The starting design is a nanobody that sits across both ends of its target, a response regulator receiver domain-containing protein from Albimonas. All the structures and outcomes here are computed, and none is a measurement.

Target: MTPIPLIALVDDDAPFLRAMESLMRALGWRAEGFSSAEGFLGSTARTEAACIVSDVQMPGMGGMELMRRLAAEGGGAPVILVTARTEARLDEEARAGGALCLLRKPVEPQALIDCVSRALDAA

Starting nanobody: QVQLVESGGGLVQPGRSLRLSCAASGYDVRFYGNAWYRQAPGKQRELVASIRVLGITDYADSVKGRFTISRDNGKNTVYLQMNSLKPEDTAVYYCNVGIERYWGQGTQVTVSS

In silico complex, binder last:
Amino acid sequence: MTPIPLIALVDDDAPFLRAMESLMRALGWRAEGFSSAEGFLGSTARTEAACIVSDVQMPGMGGMELMRRLAAEGGGAPVILVTARTEARLDEEARAGGALCLLRKPVEPQALIDCVSRALDAA
Amino acid sequence: QVQLVESGGGLVQPGRSLRLSCAASGYDVRFYGNAWYRQAPGKQRELVASIRVLGITDYADSVKGRFTISRDNGKNTVYLQMNSLKPEDTAVYYCNVGIERYWGQGTQVTVSS
């Protein structure tokens, strides 16, 4: 647990990533964006983040696989998944994989804030 | 390192008030969920009050209307204001952060005539 929590944001869409970073920082949280799951896994944020927000579909490793890898390592922070996909099965897949939330793009700012706040309540 | 130090407990008569304080260090009380629990002799520890990151509060039914959880961000302190105390409120009161993750040592509250 750090004095001010770090929110890690993983998405290959740079404008969306920057928007999420700005939103988290406006709430007083620390935020660090990564353009890939591999970049996140290679960083100190992997062990420091209090909450991880990841896109489901990205070049290379997707958000579902990222979540599985973090769970296999144990002690991982809560994961929030974000997706532009509409398939109803994704809700169950996300829940079964242990995601705290699955949010559909375009993401309502308050919905993301609520999910992150739930992650921090349990941190 | 997270530390939680409770204070403000004591022996009081029924109907009186006490304010418990939880001085927090190692984290900012604004950005994590904080709670008060209590444990009476021979009973399980129970949630009394919680305050979430966004400021929403919840209370056990037995204390609603009598107890108030709050925080002072400048002092990094969480409070439990306990009014209209009853003998049934006698317990050790514990401060918590992270939903049962980090605990203080507890402070004794005894309500007896």

Residues are numbered sequentially along each chain, not by an antibody scheme. The nanobody's V2, Y27, Y32, V97 and Y102 surround target M1, while its F31 lies against target I4, P5, G28 and W29. CDR2 meets the target's last helix and the D121 just beyond it, and I99 in CDR3 reaches target D121 and A122. Each mutant is compared with the parent, the best design up to that point.

Should D28→Y/G98→A/E100→D be avoided? No, it is predicted to boost binding. In CDR1, Y28 keeps the aspartate's backbone hydrogen bond to target P3 and adds a ring against target P3 and I4, a good match for their nonpolar side chains. The two new CDR3 residues only graze the target. The ring is a plausible contributor, but the three substitutions arrive together, and all pass into the new parent.

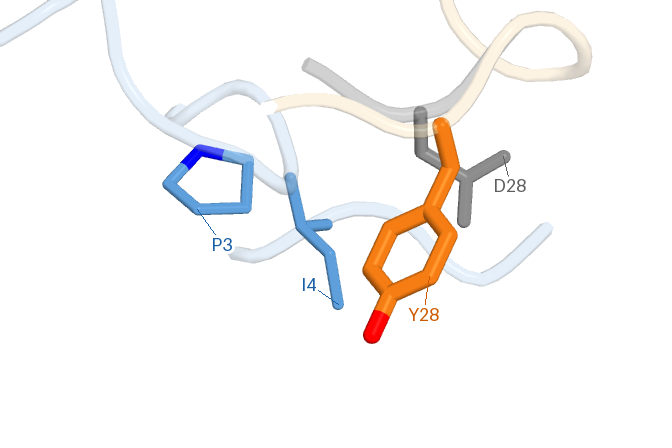
D28→Y beside target P3 and I4, with the old side chain in gray, the new one in orange and target residues in blue. Only one of the repeated predictions is pictured each time, with dashes for its possible hydrogen bonds; the description keeps to bonds found in a majority of the models.

Would A98→Y bind more weakly than the parent, or more strongly? More strongly, by the prediction. Alanine hardly reaches the target's tail, whereas tyrosine contacts target M1, A50 and L120 and hydrogen bonds to the A50 backbone. A nonpolar ring with a polar tip seems well suited to this spot. Binder Y32 also gains contact with target L120, and Y98 is carried forward.

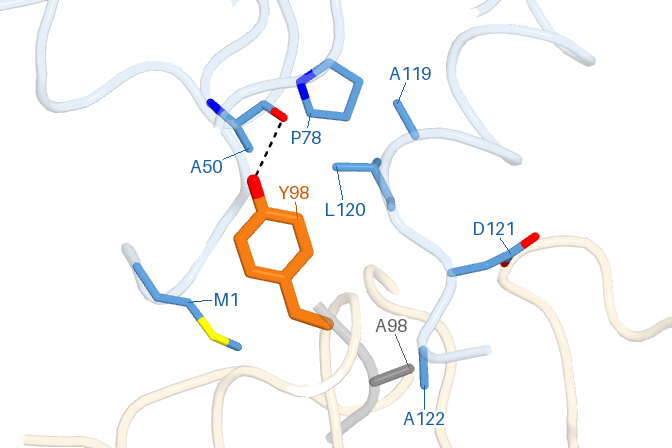
A98→Y with target M1, A50, P78 and A119 through A122.

Would N96→S disrupt binding? No, it is expected to enhance it. Both residues merely brush target A122, and the gains lie elsewhere: binder R52 forms a salt bridge with target D121, and binder R101 engages target G75 and G76. The smaller side chain may let the loops settle differently. S96 joins the parent.

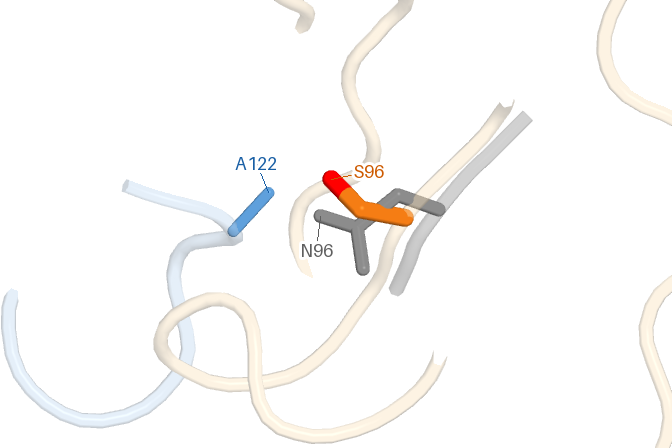
N96→S near target A122.

Does Y32→L improve, impair or maintain binding? It is predicted to impair it severely. In the parent, this CDR1 tyrosine touches target M1, P5 and L120 and hydrogen bonds to the backbone of target T2, linking both ends of the chain. Leucine offers neither the flat ring nor the hydroxyl, and no reliable binding arrangement emerges.

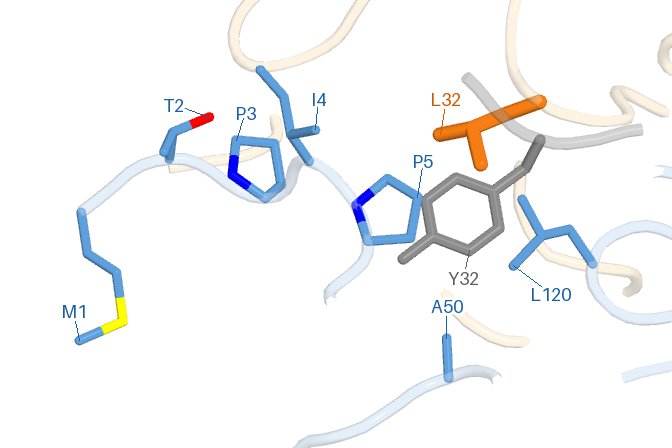
Y32→L with target M1 through P5, A50 and L120.

Is Y98→P one to avoid? Yes, predicted binding drops. The tyrosine, by now resting against target M1, A50 and P78, gives way to a residue that only skims target D121 and A122. Proline cannot supply the same reach or the hydrogen bond to A50, and binder R52 loses its salt bridge too. Y98 stays.

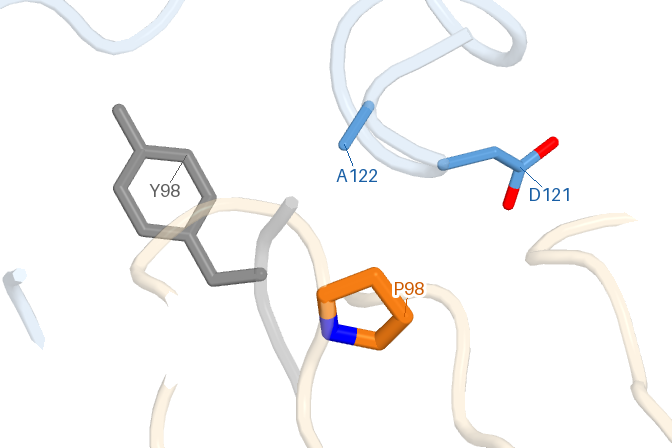
Y98→P near target D121 and A122, with the old binder laid onto the new pose.

Would Y32→F/D100→S/R101→H be a weaker binder or a stronger one? Much weaker in the model, with no dependable pose. Phenylalanine removes the hydroxyl from position 32, and histidine shortens the residue that hydrogen bonds to the backbone of target G75 and G76. Binder D100 bonds to target A122 through its backbone, which serine could in principle also do. The blame cannot be assigned to any one substitution.

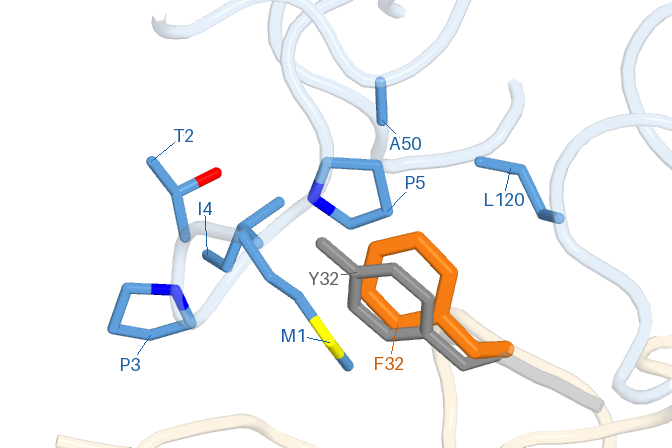
Y32→F laid onto the parent's pose, with target M1 through P5, A50 and L120.

Would Y32→T disturb binding? Yes, badly, according to the prediction, which finds no convincing placement for the nanobody. Threonine has a hydroxyl, but on a short, branched side chain. It probably cannot span target M1, P5 and L120 or reach the T2 backbone as tyrosine does.

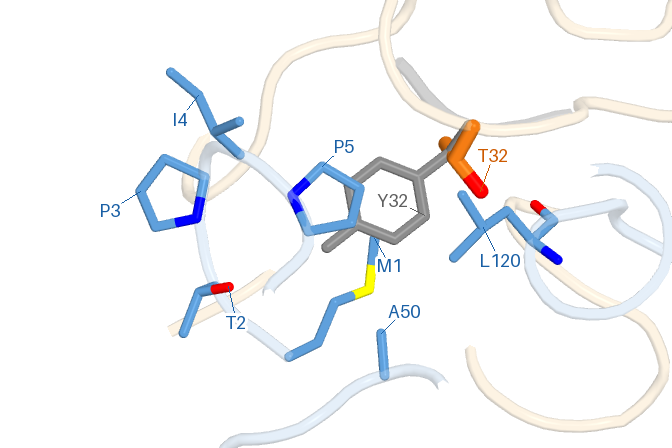
Y32→T laid onto the parent's pose, with target M1 through P5, A50 and L120.

Does F31→L/Y32→M/G33→F help, hurt or change little? It is computed to hurt a great deal, leaving the pose uncertain. Two CDR1 rings disappear, including the one against target I4, P5 and G28. A bulky ring also replaces the glycine whose backbone bonds to target L120. Losing Y32 could be enough, given the single substitutions there, but the effects are not separated.

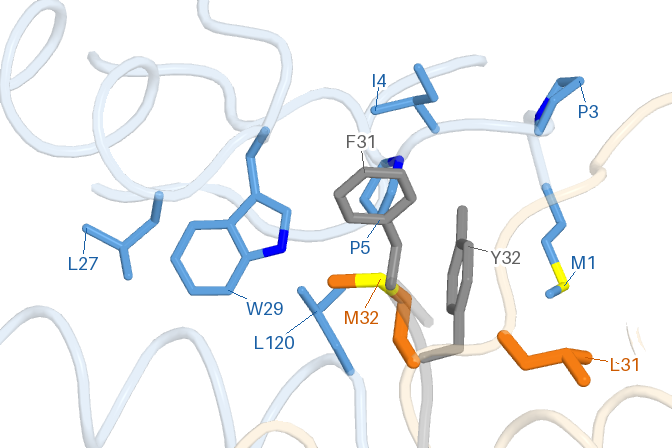
Y32→M and F31→L laid onto the parent's pose, with target M1, P3, I4, P5, L27, W29 and L120.

Should Y98→F be avoided? Yes, predicted binding falls sharply. Only the hydroxyl is removed, yet the ring leaves target M1, A50 and P78 for D121. The binder also loses the R52 salt bridge and the contacts of Y32 and G33 with target L120. The hydrogen bond to target A50 apparently holds the ring in place, though the contacts do not explain why phenylalanine fares worse than proline.

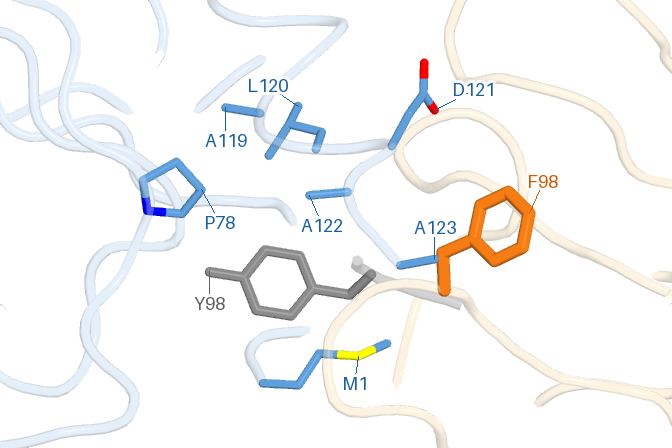
Y98→F with target M1, P78 and A119 through A123.

Would G33→Y/S96→N/Y98→G bind more weakly or more strongly? More weakly, the model suggests. Positions 96 and 98 return to their starting residues, giving up the hydrogen bond to target A50. The new Y33 leans on target D121 in place of glycine's backbone bond to L120, and the R52 salt bridge goes. Any of the three could contribute, and none is kept.

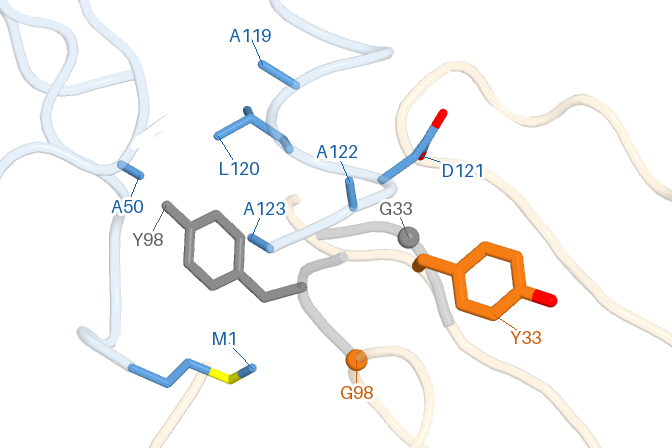
Y98→G and G33→Y with target M1, A50 and A119 through A123.

Would Y28→W disrupt binding? Yes, the predicted loss is large. Tryptophan retains its contact and backbone bond with target P3 but misses I4. Over in CDR3, binder I99 and D100 lose their backbone bonds to target A122. Perhaps the larger ring shifts the whole nanobody, since the local change looks too small to account for the result.

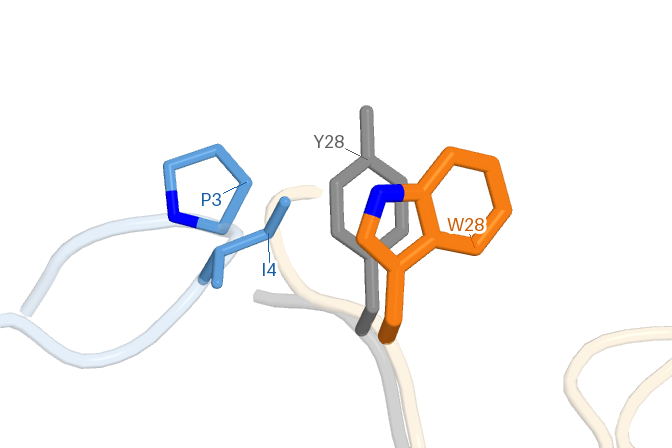
Y28→W beside target P3 and I4.

Does I99→R improve, impair or maintain binding? It is predicted to improve it. Arginine preserves isoleucine's contact with target P78 and its backbone bonds to D121 and A122. It adds contact with target A119 and a hydrogen bond to the backbone of target R118. Its long stem and hydrogen-donating tip seem to suit the end of this helix, where carbonyls tend to be exposed. Binder L54 lets go of target S117, but R99 enters the parent.

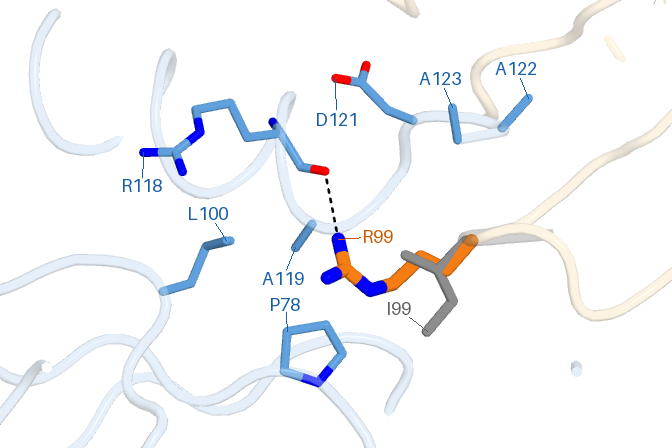
I99→R with target P78, L100, R118, A119 and D121 through A123.

Is F31→W best avoided? Yes, modelled binding declines. Tryptophan still covers target I4, P5 and G28 and picks up target L27, but it gives up both the contact and the hydrogen bond with target W29. Binder Y27 also slips off target P3, and V53 off L120. The patch appears better sized for phenylalanine.

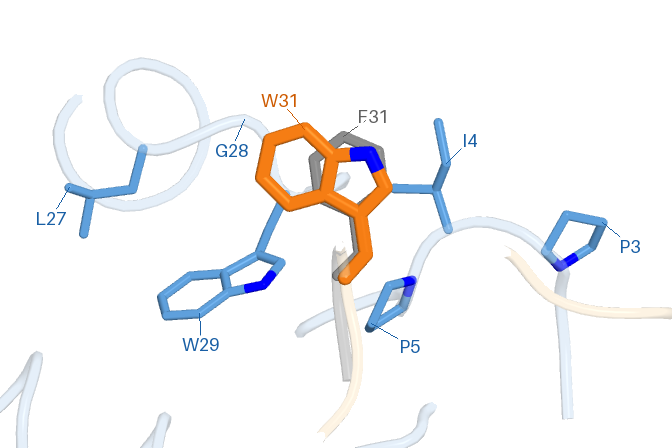
F31→W with target P3 through P5 and L27 through W29.

With R99 in place, would Y32→L bind more weakly than the parent, or more strongly? Far more weakly, again as a prediction, and again without a trustworthy pose. The added CDR3 contacts evidently cannot make up for tyrosine's hold on target M1, T2, P5 and L120.

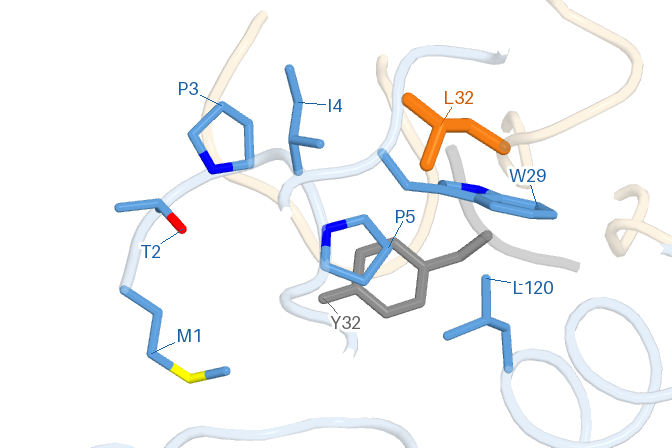
Y32→L with target M1 through P5, W29 and L120.

Would Y28→S upset binding? Yes, it is expected to weaken it. The backbone bond to target P3 survives, as it has with every residue tried here, but serine is too small to cover P3 and I4. Binder Y27 loses P3 as well. With tryptophan also falling short, tyrosine looks like the right size for this surface.

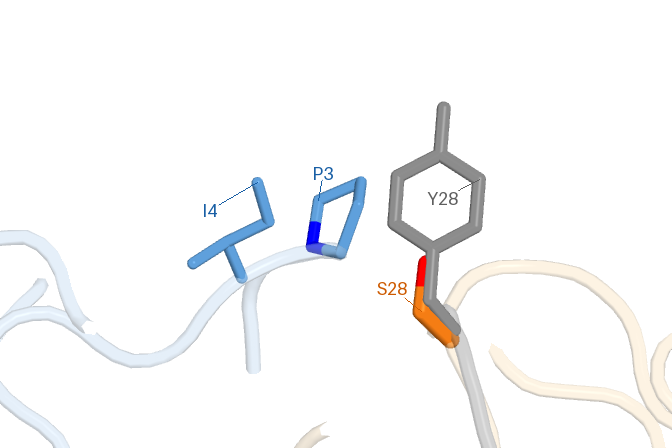
Y28→S beside target P3 and I4.

Does G33→Y by itself help, hurt or leave binding alone? It hurts greatly in the prediction. Glycine's backbone bond to target L120 is exchanged for a ring against target D121. CDR2 gains some contacts, but binder Y32 loses L120 and R52 loses its salt bridge. Having no side chain probably lets glycine bring CDR1 close to the helix end.

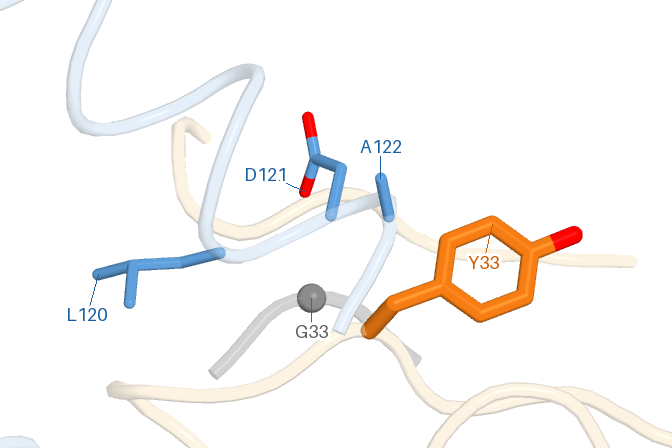
G33→Y with target L120, D121 and A122.

Should Y32→R be avoided? Yes, computed binding drops steeply, and the model cannot place the nanobody with confidence. Arginine is long and can donate hydrogen bonds, but it would put a charge among the nonpolar target residues M1, P5 and L120. That is likely a poor replacement for tyrosine's rigid ring.

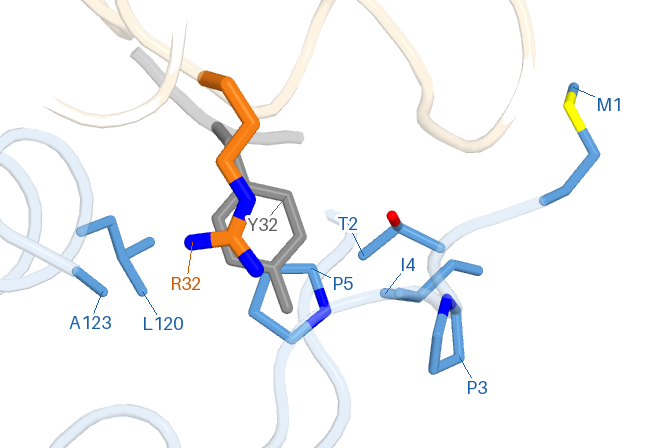
Y32→R with target M1 through P5, L120 and A123.

Would Y32→H make a weaker binder or a stronger one? A much weaker one is predicted, with no well-defined pose. Histidine is aromatic and can form hydrogen bonds, but it is shorter and more polar than tyrosine. It probably cannot both fill the space between target M1, P5 and L120 and reach the T2 backbone.

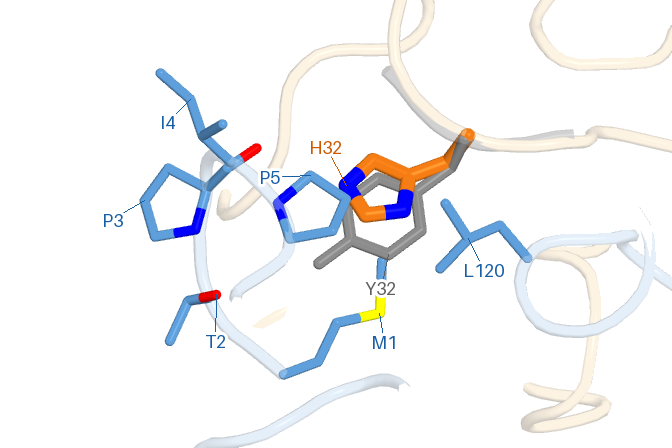
Y32→H laid onto the parent's pose, with target M1 through P5 and L120.

Would Y27→G disrupt binding? Yes, heavily, according to the model. This CDR1 tyrosine lies against target M1 and P3, which glycine scarcely reaches. Binder F31 also loses contact with target W29, and V53's new contacts with target S117 and D121 do not compensate. Removing the ring takes away nonpolar surface and may also loosen the loop.

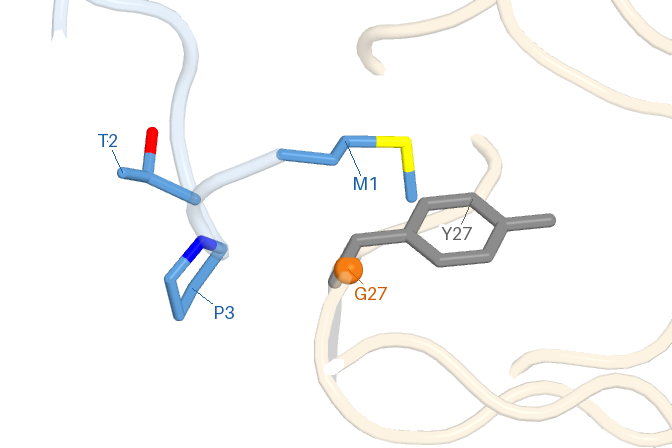
Y27→G beside target M1, T2 and P3.

The best design overall is the parent formed by I99→R. It differs from the start by D28→Y/N96→S/G98→Y/I99→R/E100→D and is predicted to bind far better, with a confidently modelled interface.

Final nanobody: QVQLVESGGGLVQPGRSLRLSCAASGYYVRFYGNAWYRQAPGKQRELVASIRVLGITDYADSVKGRFTISRDNGKNTVYLQMNSLKPEDTAVYYCSVYRDRYWGQGTQVTVSS

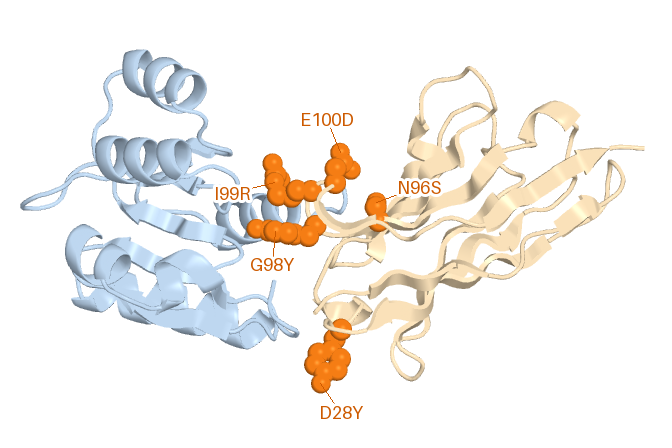
The whole final complex, with the target in pale blue, the binder in pale orange and the side chains that differ from the start as orange spheres.

The predictions favor a binder that holds both ends of this target at once. Along the nonpolar N-terminus, they favor aromatic residues in CDR1: Y27 against target M1 and P3, Y28 against target P3 and I4, and F31 between target I4, P5 and W29. Binder Y32 and Y98 each touch both target M1 and L120 while hydrogen bonding to the target backbone, at T2 and A50 respectively. Both positions appear to need tyrosine's combination of ring, reach and hydroxyl.

Toward the C-terminus, the favored contacts are more polar. Binder G33 bonds to the backbone of target L120, R52 pairs with target D121, and R99 and D100 form backbone bonds with the tail. The arginines at 99 and 101 reach the backbone of target R118 and of G75 and G76, and serine is preferred to asparagine at 96. The predictions argue against replacing Y32 or Y98, even with a close relative, against tryptophan at 28 or 31, against stripping the ring from 27 or 28, and against adding bulk at 33.